The target was aspartyl-tRNA amidotransferase subunit B from Verrucomicrobiota, possibly just one domain of it: MPISAQIVEDMKTAMKAKDTVALNVVRGLKSAIKYAAIEKFGADGELDDTDSIAVVRKEIKKRQDSVTSYEAAARQDLADTEKAEIAVLEKYLPAAMSQADLVKLVETVIAELGATSKKDMGSVMKVLQERSEGRADNRVLSGEVAKRLQ

The starting design was a minibinder of 93 residues: SPPSLLIVEDDVTVLAEIDENGEVSIYVSLPGDIRLSVEGFPGNGNIEEVVEELVEEALEALSRRDRRRLRRALQRIGRRIVRFLRRELRRFR

Here is the predicted structure of the unmutated complex.
């Protein structure tokens, strides 16, 4: 089921359950995906699942940063609210690729492209993003690539 | 899956749903954490009156500021819901 269809079903469920946290988070995610689609493709744009997963990851990252700030300020009440929202968003992520599988994928792609230097970073990352299918964080991927390129 | 209409406009969300028996439920989420619903009413009743009363209840529940900015949107949403329900409920008659 596409993420866009799952979002609609989850909004309906949250409406019927009177679940304000889930409704607000999923409605906000729908809006963020629409905004990103317009930015990338114009007024009639739609994101595929891979691009939508990237939006989900950005929305989680914002909330993780807020958790760090709130905990540093001794505001655990606000941090807990952010954590609950993260839990809602995490449902839209595919199962994470294991570190072992991630490393294997990076090494395979580097070998296939014959990549030897940091000038090859862009081409390696393009293939990795396509092949990982949203199961790996781009920062983790780029870190592993950087270790292996001169 | 049962016929449903989900409307998302700004900070207003409305779900209208028809079950397998032709009974209608309408759920409304408004700013200020206001939630209203009419659940399980018979689809062969006066749909227009039920929806109109729900719109009036929504407007009365809103703050004065939100009522002013959302009145036309809620009236428009109500008309969309009536059209949807009239169309889909023909299958149960």
């Amino acid at each position: 089921m596409p993420i866009s269809a799952q979002i609609v079903e989850d909004m309906k469920t949250a409406m019927k359950a009177k679940d304000t946290v889930a409704l607000n988070v999923v409605r906000g995610l729908k809006s963020a995906i629409k905004y990103a689609a317009i930015e990338k493709f114009g007024a009639d744009g739609e994101l595929d699942d891979t691009d939508s997963i990237a939006v989900v990851r950005k929305e989680i990252k914002k909330r993780q940063d807020s958790v760090t700030s709130y905990e540093a300020a001794a505001r655990q009440d606000l941090a807990d609210t952010e954590k609950a929202e993260i839990a809602v968003l995490e449902k839209y992520l595919p199962a994470a690729m294991s570190q072992a599988d991630l490393v294997k994928l990076v090494e395979t792609v580097i070998a296939e492209l014959g990549a030897t230097s940091k000038k090859d970073m862009g081409s390696v990352m393009k293939v990795l993003q396509e092949r990982s299918e949203g199961r790996a964080d781009n920062r983790v991927l780029s870190g592993e690539v950087a270790k292996r390129l001169q | 899956s049962p016929p449903s209409l989900l409307i998302v406009e700004d900070d207003v969300t409305v779900l209208a749903e028809i079950d397998e028996n032709g009974e209608v439920s309408i759920y409304v989420s408004l700013p200020g954490d206001i939630r209203l619903s009419v659940e399980g009413f018979p689809g062969n009743g006066n749909i227009e009156e039920v929806v109109e009363e729900l719109v009036e209840e929504a407007l009365e529940a809103l703050s004065r500021r939100d009522r002013r900015r959302l009145r036309r949107a809620l009236q428009r949403i109500g008309r969309r819901i009536v059209r949807f329900l009239r169309r889909e409920l023909r299958r149960f008659r």

Let's begin with the site, a largely helical patch of the target where M11 and M15 offered greasy surface among the positive charges of K12, K16, K18 and R27. The binder faced it with four strands. Its L6, V8, T13, L15, Y27 and S29 lay against the methionines, while S4, E17, R35 and E39 made polar contacts with the lysines.

Everything I say about structures and binding comes from computational prediction, with nothing measured. Each variant was built on the best design so far, the current lead, and compared with it.

## S37A

We start on the binder's fourth strand, where S37 only grazed the target's K18. Mutating it to alanine was predicted to destabilize the complex, so the starting design remained the lead.

A37 made no lasting contact with the target. The serine hydroxyl may have been a useful polar partner for the lysine, although so faint a contact explains the loss only in part.

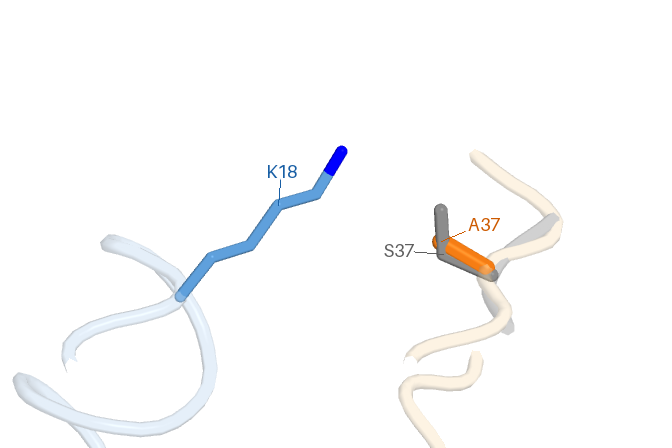
S37A beside the target's K18, with the old side chain in gray, the new one in orange and target residues in blue. The close-ups each come from a single predicted structure, whose polar contacts are dashed; the text follows the consensus of the predictions, so the two can differ.

## T13W and R35E

On the binder's second strand, T13 rested against the target's M15 and hydrogen-bonded to R27. On the fourth, R35 lay along the target's K18 and hydrogen-bonded to its backbone and to T20. Together, T13W and R35E left the predicted stability about where it was, and neither was kept.

W13 spread across the target's M11, M15, L23, V26 and R27, while E35 touched K18 and L23. The old side chains' hydrogen bonds were gone, though the binder's D11 and S29 formed new ones with R27. Meanwhile, binder residues S4, V8 and E17 lost their bond or packing with K12, R27 and K16, respectively. Gains and losses may simply have cancelled.

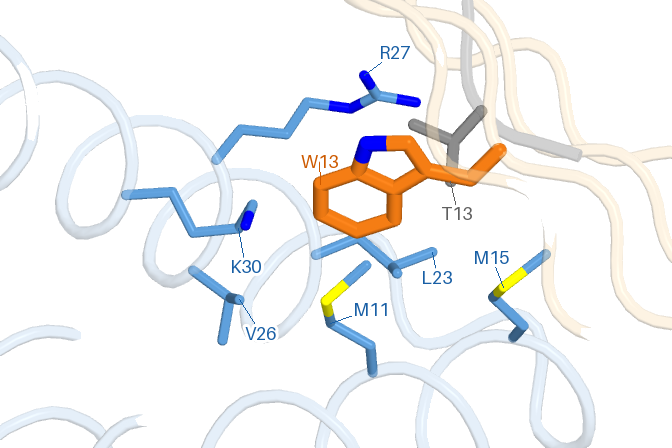
T13W with the target's M11, M15, L23, V26, R27 and K30.

## L6Y

L6, on the binder's first strand, sat against the target's M11. The mutation to tyrosine was predicted to destabilize the complex severely and was discarded.

The variant could not be placed on the target with confidence, so I have no new contacts to describe. Plausibly, a space that suited leucine could not accommodate a longer, rigid ring with a polar tip.

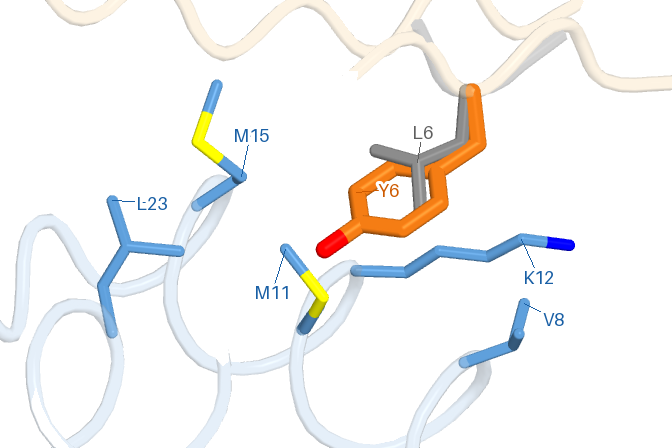
L6Y, laid onto the earlier design's pose, with the target's V8, M11, K12, M15 and L23.

## V28E

On the third strand, binder residue V28 just brushed the target's M15. With glutamate there, predicted stability was essentially unchanged, and the lead stood.

E28 touched M15 just as lightly. Side chains alternate between the faces of a strand, so with Y27 and S29 facing the target, this one probably pointed away.

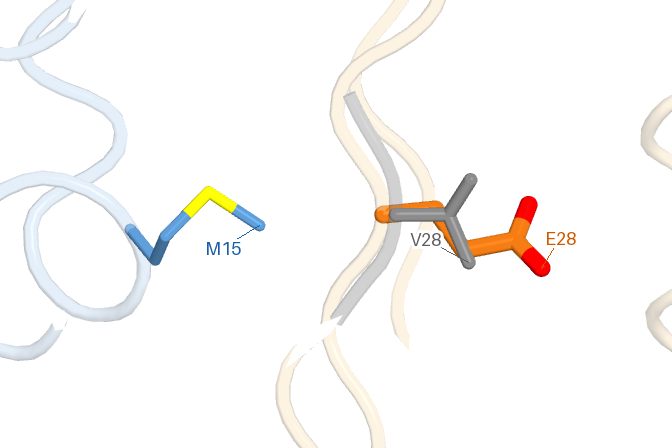
V28E near the target's M15.

## V8D and T13V

The binder's V8, on the first strand, lay against the target's M11 and R27, and T13 had its contact with M15 and hydrogen bond to R27. The combination of V8D and T13V was predicted to stabilize the complex, and this variant became the current lead.

D8 kept the contact with M11 and formed salt bridges with the target's R27 and K30. V13, similar in shape to threonine but without the hydroxyl, nestled against M15 and R27. This looks like a division of labor, with an acid meeting the positive charges and a nonpolar group covering the methionine. Because the mutations arrived together, neither can take the credit alone.

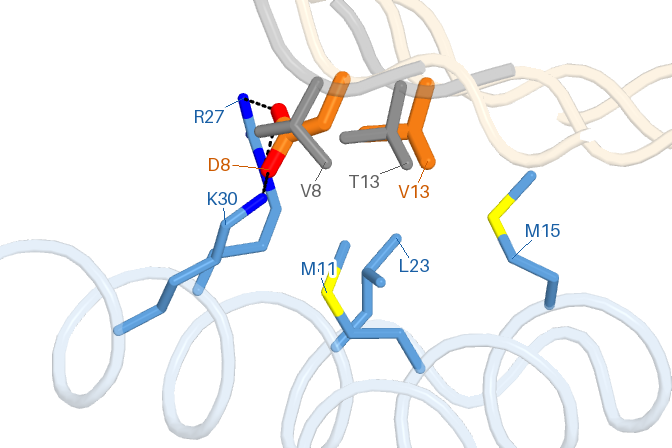
V8D and T13V with the target's M11, M15, L23, R27 and K30.

## V28T and D33A

Here V28T revisited the binder residue that brushed the target's M15, while D33A removed a fourth-strand acid that skimmed the target's T20. The pair was predicted neither to stabilize nor to destabilize the complex appreciably, and was left behind.

T28 and A33 made the same glancing contacts as their predecessors, which suggests that little depended on either side chain in this design.

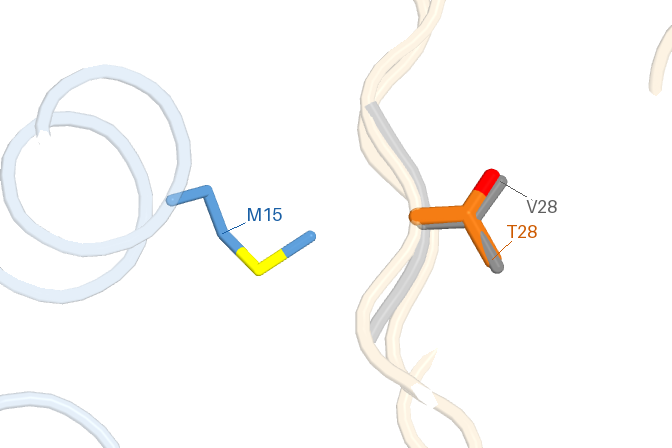
V28T near the target's M15.

## R35M

In the current lead, the binder's R35 leaned on the target's T20 and hydrogen-bonded to it. Methionine at this position was predicted to stabilize the complex, so R35M joined V8D and T13V in a new lead.

M35 settled against the target's M15, K18 and T20. Nearby, the binder's D33 now rested on T20 and hydrogen-bonded to the target's N24. I would infer that a flexible, nonpolar chain suited the methionine and the hydrocarbon stem of the lysine, while also removing a positive charge from beside a positive surface. Glutamate had removed that charge too, without a net gain, but its pairing with T13W clouds the comparison.

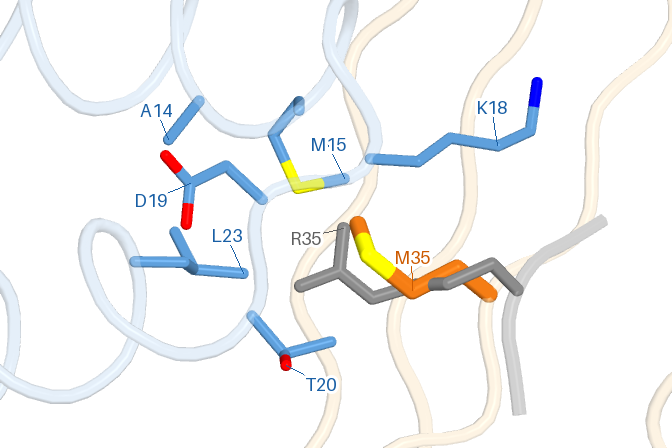
R35M among the target's A14, M15, K18, D19, T20 and L23.

## D8T

Now back to the binder's D8, which touched the target's M11 and paired with R27 and K30. Replacing it with threonine was predicted to destabilize the complex, and the aspartate stayed.

T8 scarcely reached M11 or R27, and the salt bridges disappeared. The binder's V13 picked up contact with M11, evidently too little to compensate. This single mutation supports a role for the negative charge at position 8, though it leaves open what T13V had contributed.

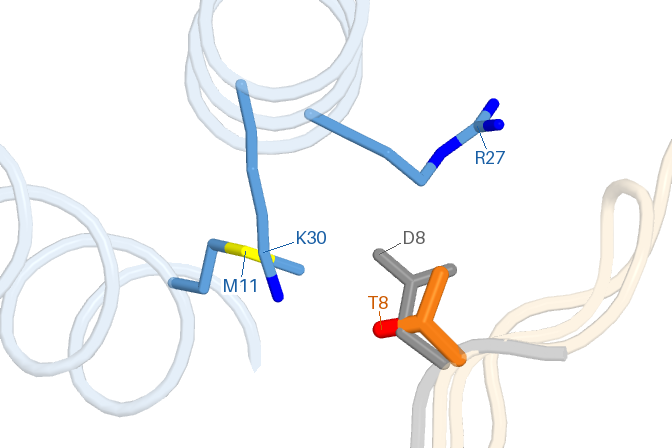
D8T with the target's M11, R27 and K30.

## I81V

I81, in the binder's second helix, had no consistent contact with the target. Shortening it to valine made no real difference to the predicted stability of the complex, and the lead was retained.

V81 was also clear of the target, so the missing methyl group presumably cost the interface nothing.

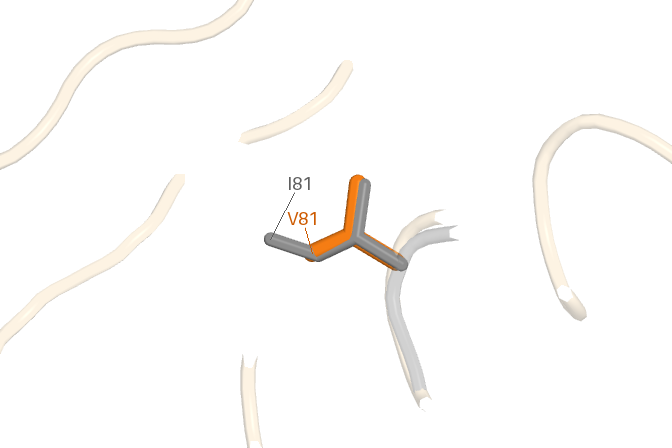
I81V, with no target residue close enough to draw.

## I47V and I81V

The next variant combined I81V with I47V in the binder's first helix, where the isoleucine likewise did not engage the target. Predicted stability held level, and neither mutation was adopted.

Both valines stayed out of the interface, and the design seemed to tolerate this modest trimming.

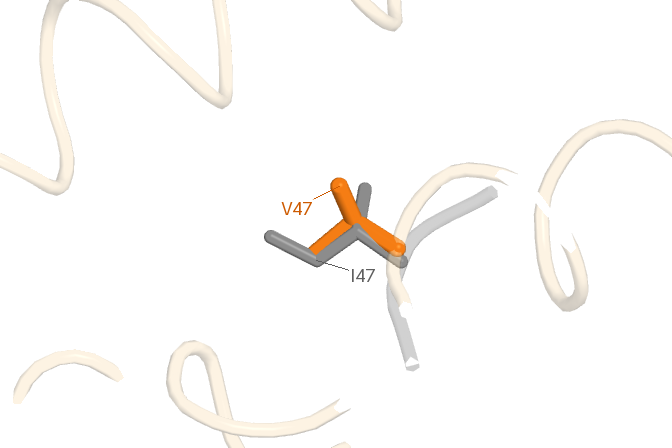
I47V, with no target residue within drawing range.

## G32D and Q75R

G32D put an acid into a binder loop, and Q75R put a base into the second helix. Neither original residue had a steady partner on the target. The complex was predicted to be about as stable as before, so the lead did not change.

D32 and R75 found no partners there either. An acid apparently needed to be within reach of the target's positive groups to help.

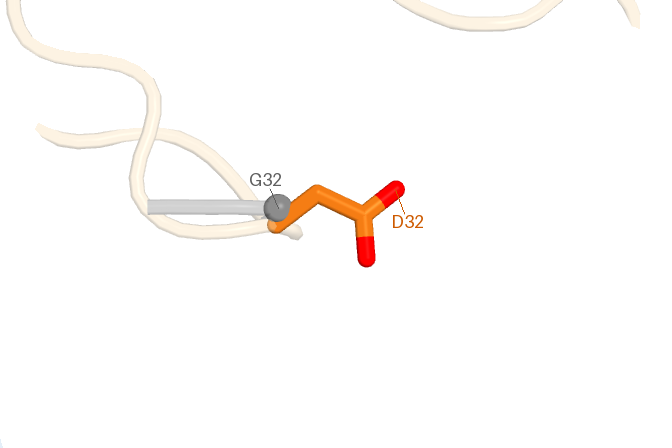
G32D, with no target residue near enough to show.

## L70N

The binder's L70 belonged to the second helix and made no sustained target contact. A switch to asparagine had little effect on predicted stability and was not carried forward.

N70 remained off the interface, which probably explains why even a change from greasy to polar went unnoticed.

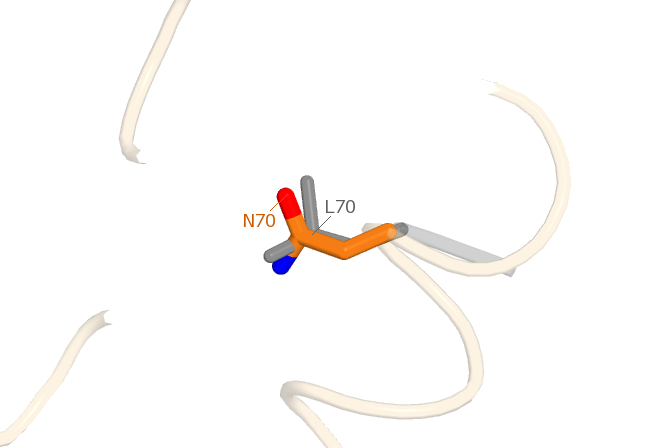
L70N, with no target residue in the close-up.

## L15N and E17L

On the binder's second strand, L15 lay across the target's K12, M15 and K16, while E17 rested against K16 and formed a salt bridge with it. Making L15N and E17L together was predicted to destabilize the complex drastically, and the lead was kept.

No reliable binding arrangement emerged. Asparagine would have removed nonpolar cover from the methionine and the lysine stems, and leucine could not have maintained the salt bridge. Either loss, or both, could have been responsible.

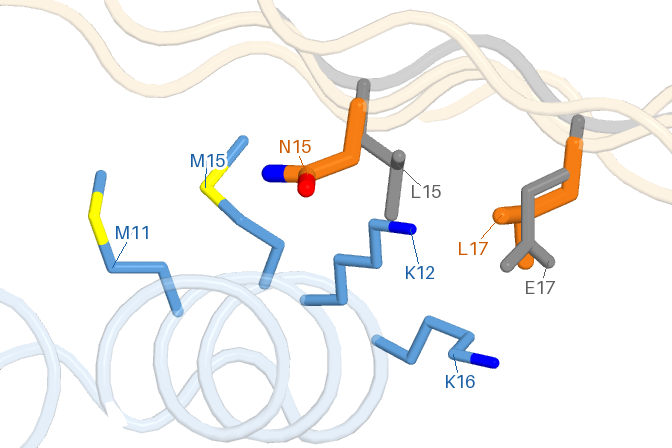
L15N and E17L, laid onto the earlier design's pose, with the target's M11, K12, M15 and K16.

## V38S and A58S

This variant introduced serines at V38 on the binder's fourth strand and A58 in its first helix, neither of which regularly touched the target. The predicted effect on the complex was negligible, and both were set aside.

The serines made no steady target contact. Position 38 probably faced away, despite sitting next to the binder's E39, which paired with the target's K18.

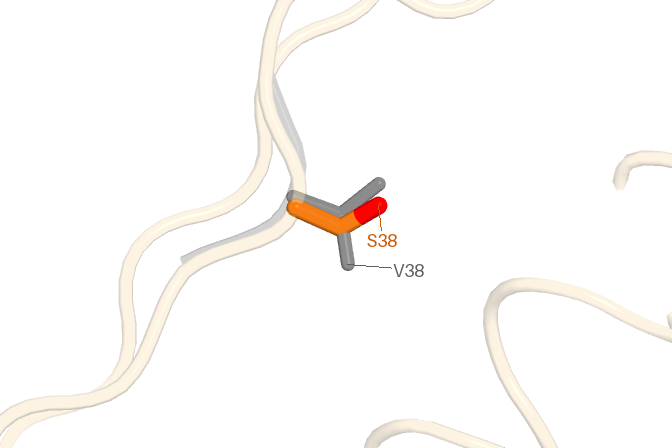
V38S, with no target residue close enough to appear.

## V50A

V50, in the binder's first helix, lay outside the interface. With alanine in its place, the complex was predicted to be similarly stable, and the lead carried on.

A50 did not engage the target either. That result says little about whether the binder's own fold would miss the larger side chain.

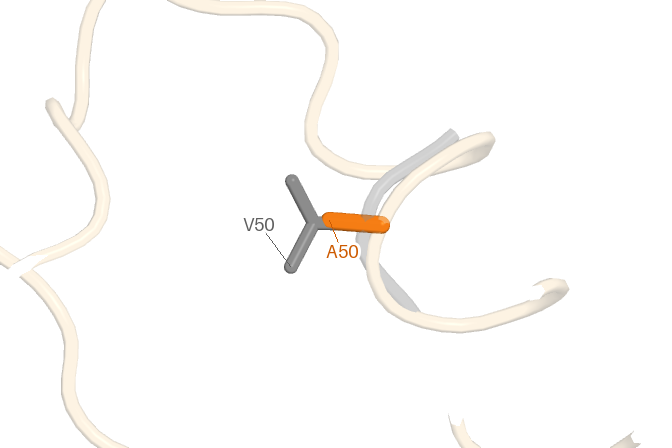
V50A, with no neighboring target residue to draw.

## N44S

The binder's N44 sat in a loop without a persistent target contact. Serine there produced no meaningful shift in predicted stability and was not retained.

S44 also lacked a target partner, so exchanging these small polar residues probably left the binding face undisturbed.

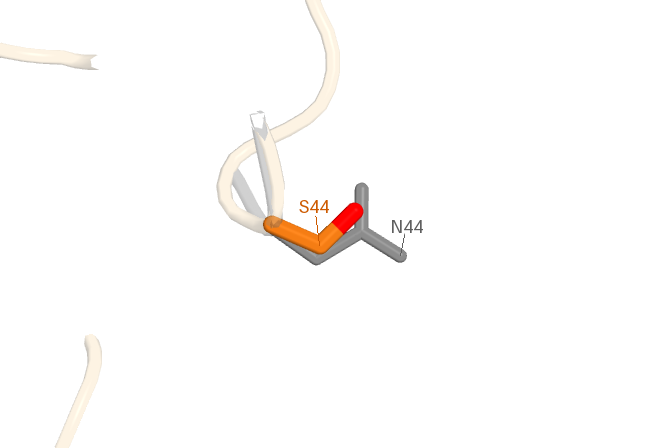
N44S, with no target residue near enough to include.

## The design and the site

The best design overall carried V8D, T13V and R35M: SPPSLLIDEDDVVVLAEIDENGEVSIYVSLPGDIMLSVEGFPGNGNIEEVVEELVEEALEALSRRDRRRLRRALQRIGRRIVRFLRRELRRFR

Relative to the start, these mutations together were predicted to stabilize the complex greatly, and the modelled interface was a confident one.

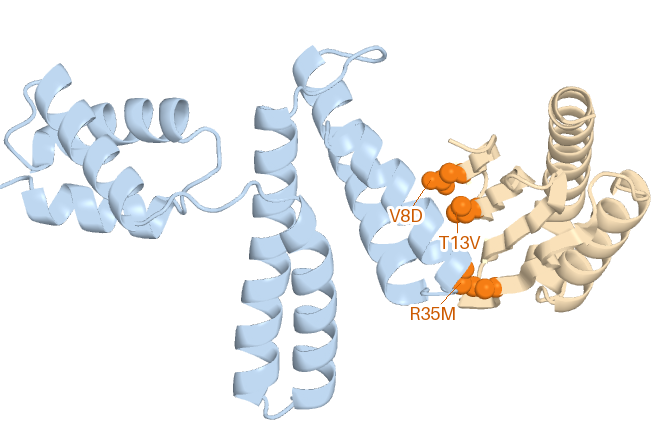
The final complex, with the target in pale blue, the binder in pale orange and side chains that differ from the start as orange spheres.

So what did this target want? The predictions favored a nonpolar center of moderately sized side chains, with the binder's L6 on the target's M11, and V13, L15 and M35 around M15, alongside Y27 and S29.

Around that center, they favored acids and small polar groups placed to meet the target's positive charges. Binder D8 paired with R27 and K30, E17 with K16, and E39 with K18. Binder S4, S37 and D33 hydrogen-bonded to K12, K18 and N24, respectively. Of these, only D8 and S37 were tested by single mutations.

The predictions argued against tyrosine at binder position 6, threonine in place of D8, alanine in place of S37, and giving up L15 and E17 together, and they preferred methionine to arginine at 35. The mutations tried in the binder's helices and loops made little difference. What they favored was a strand face that covered the target's methionines and met the surrounding lysines and arginine with acids.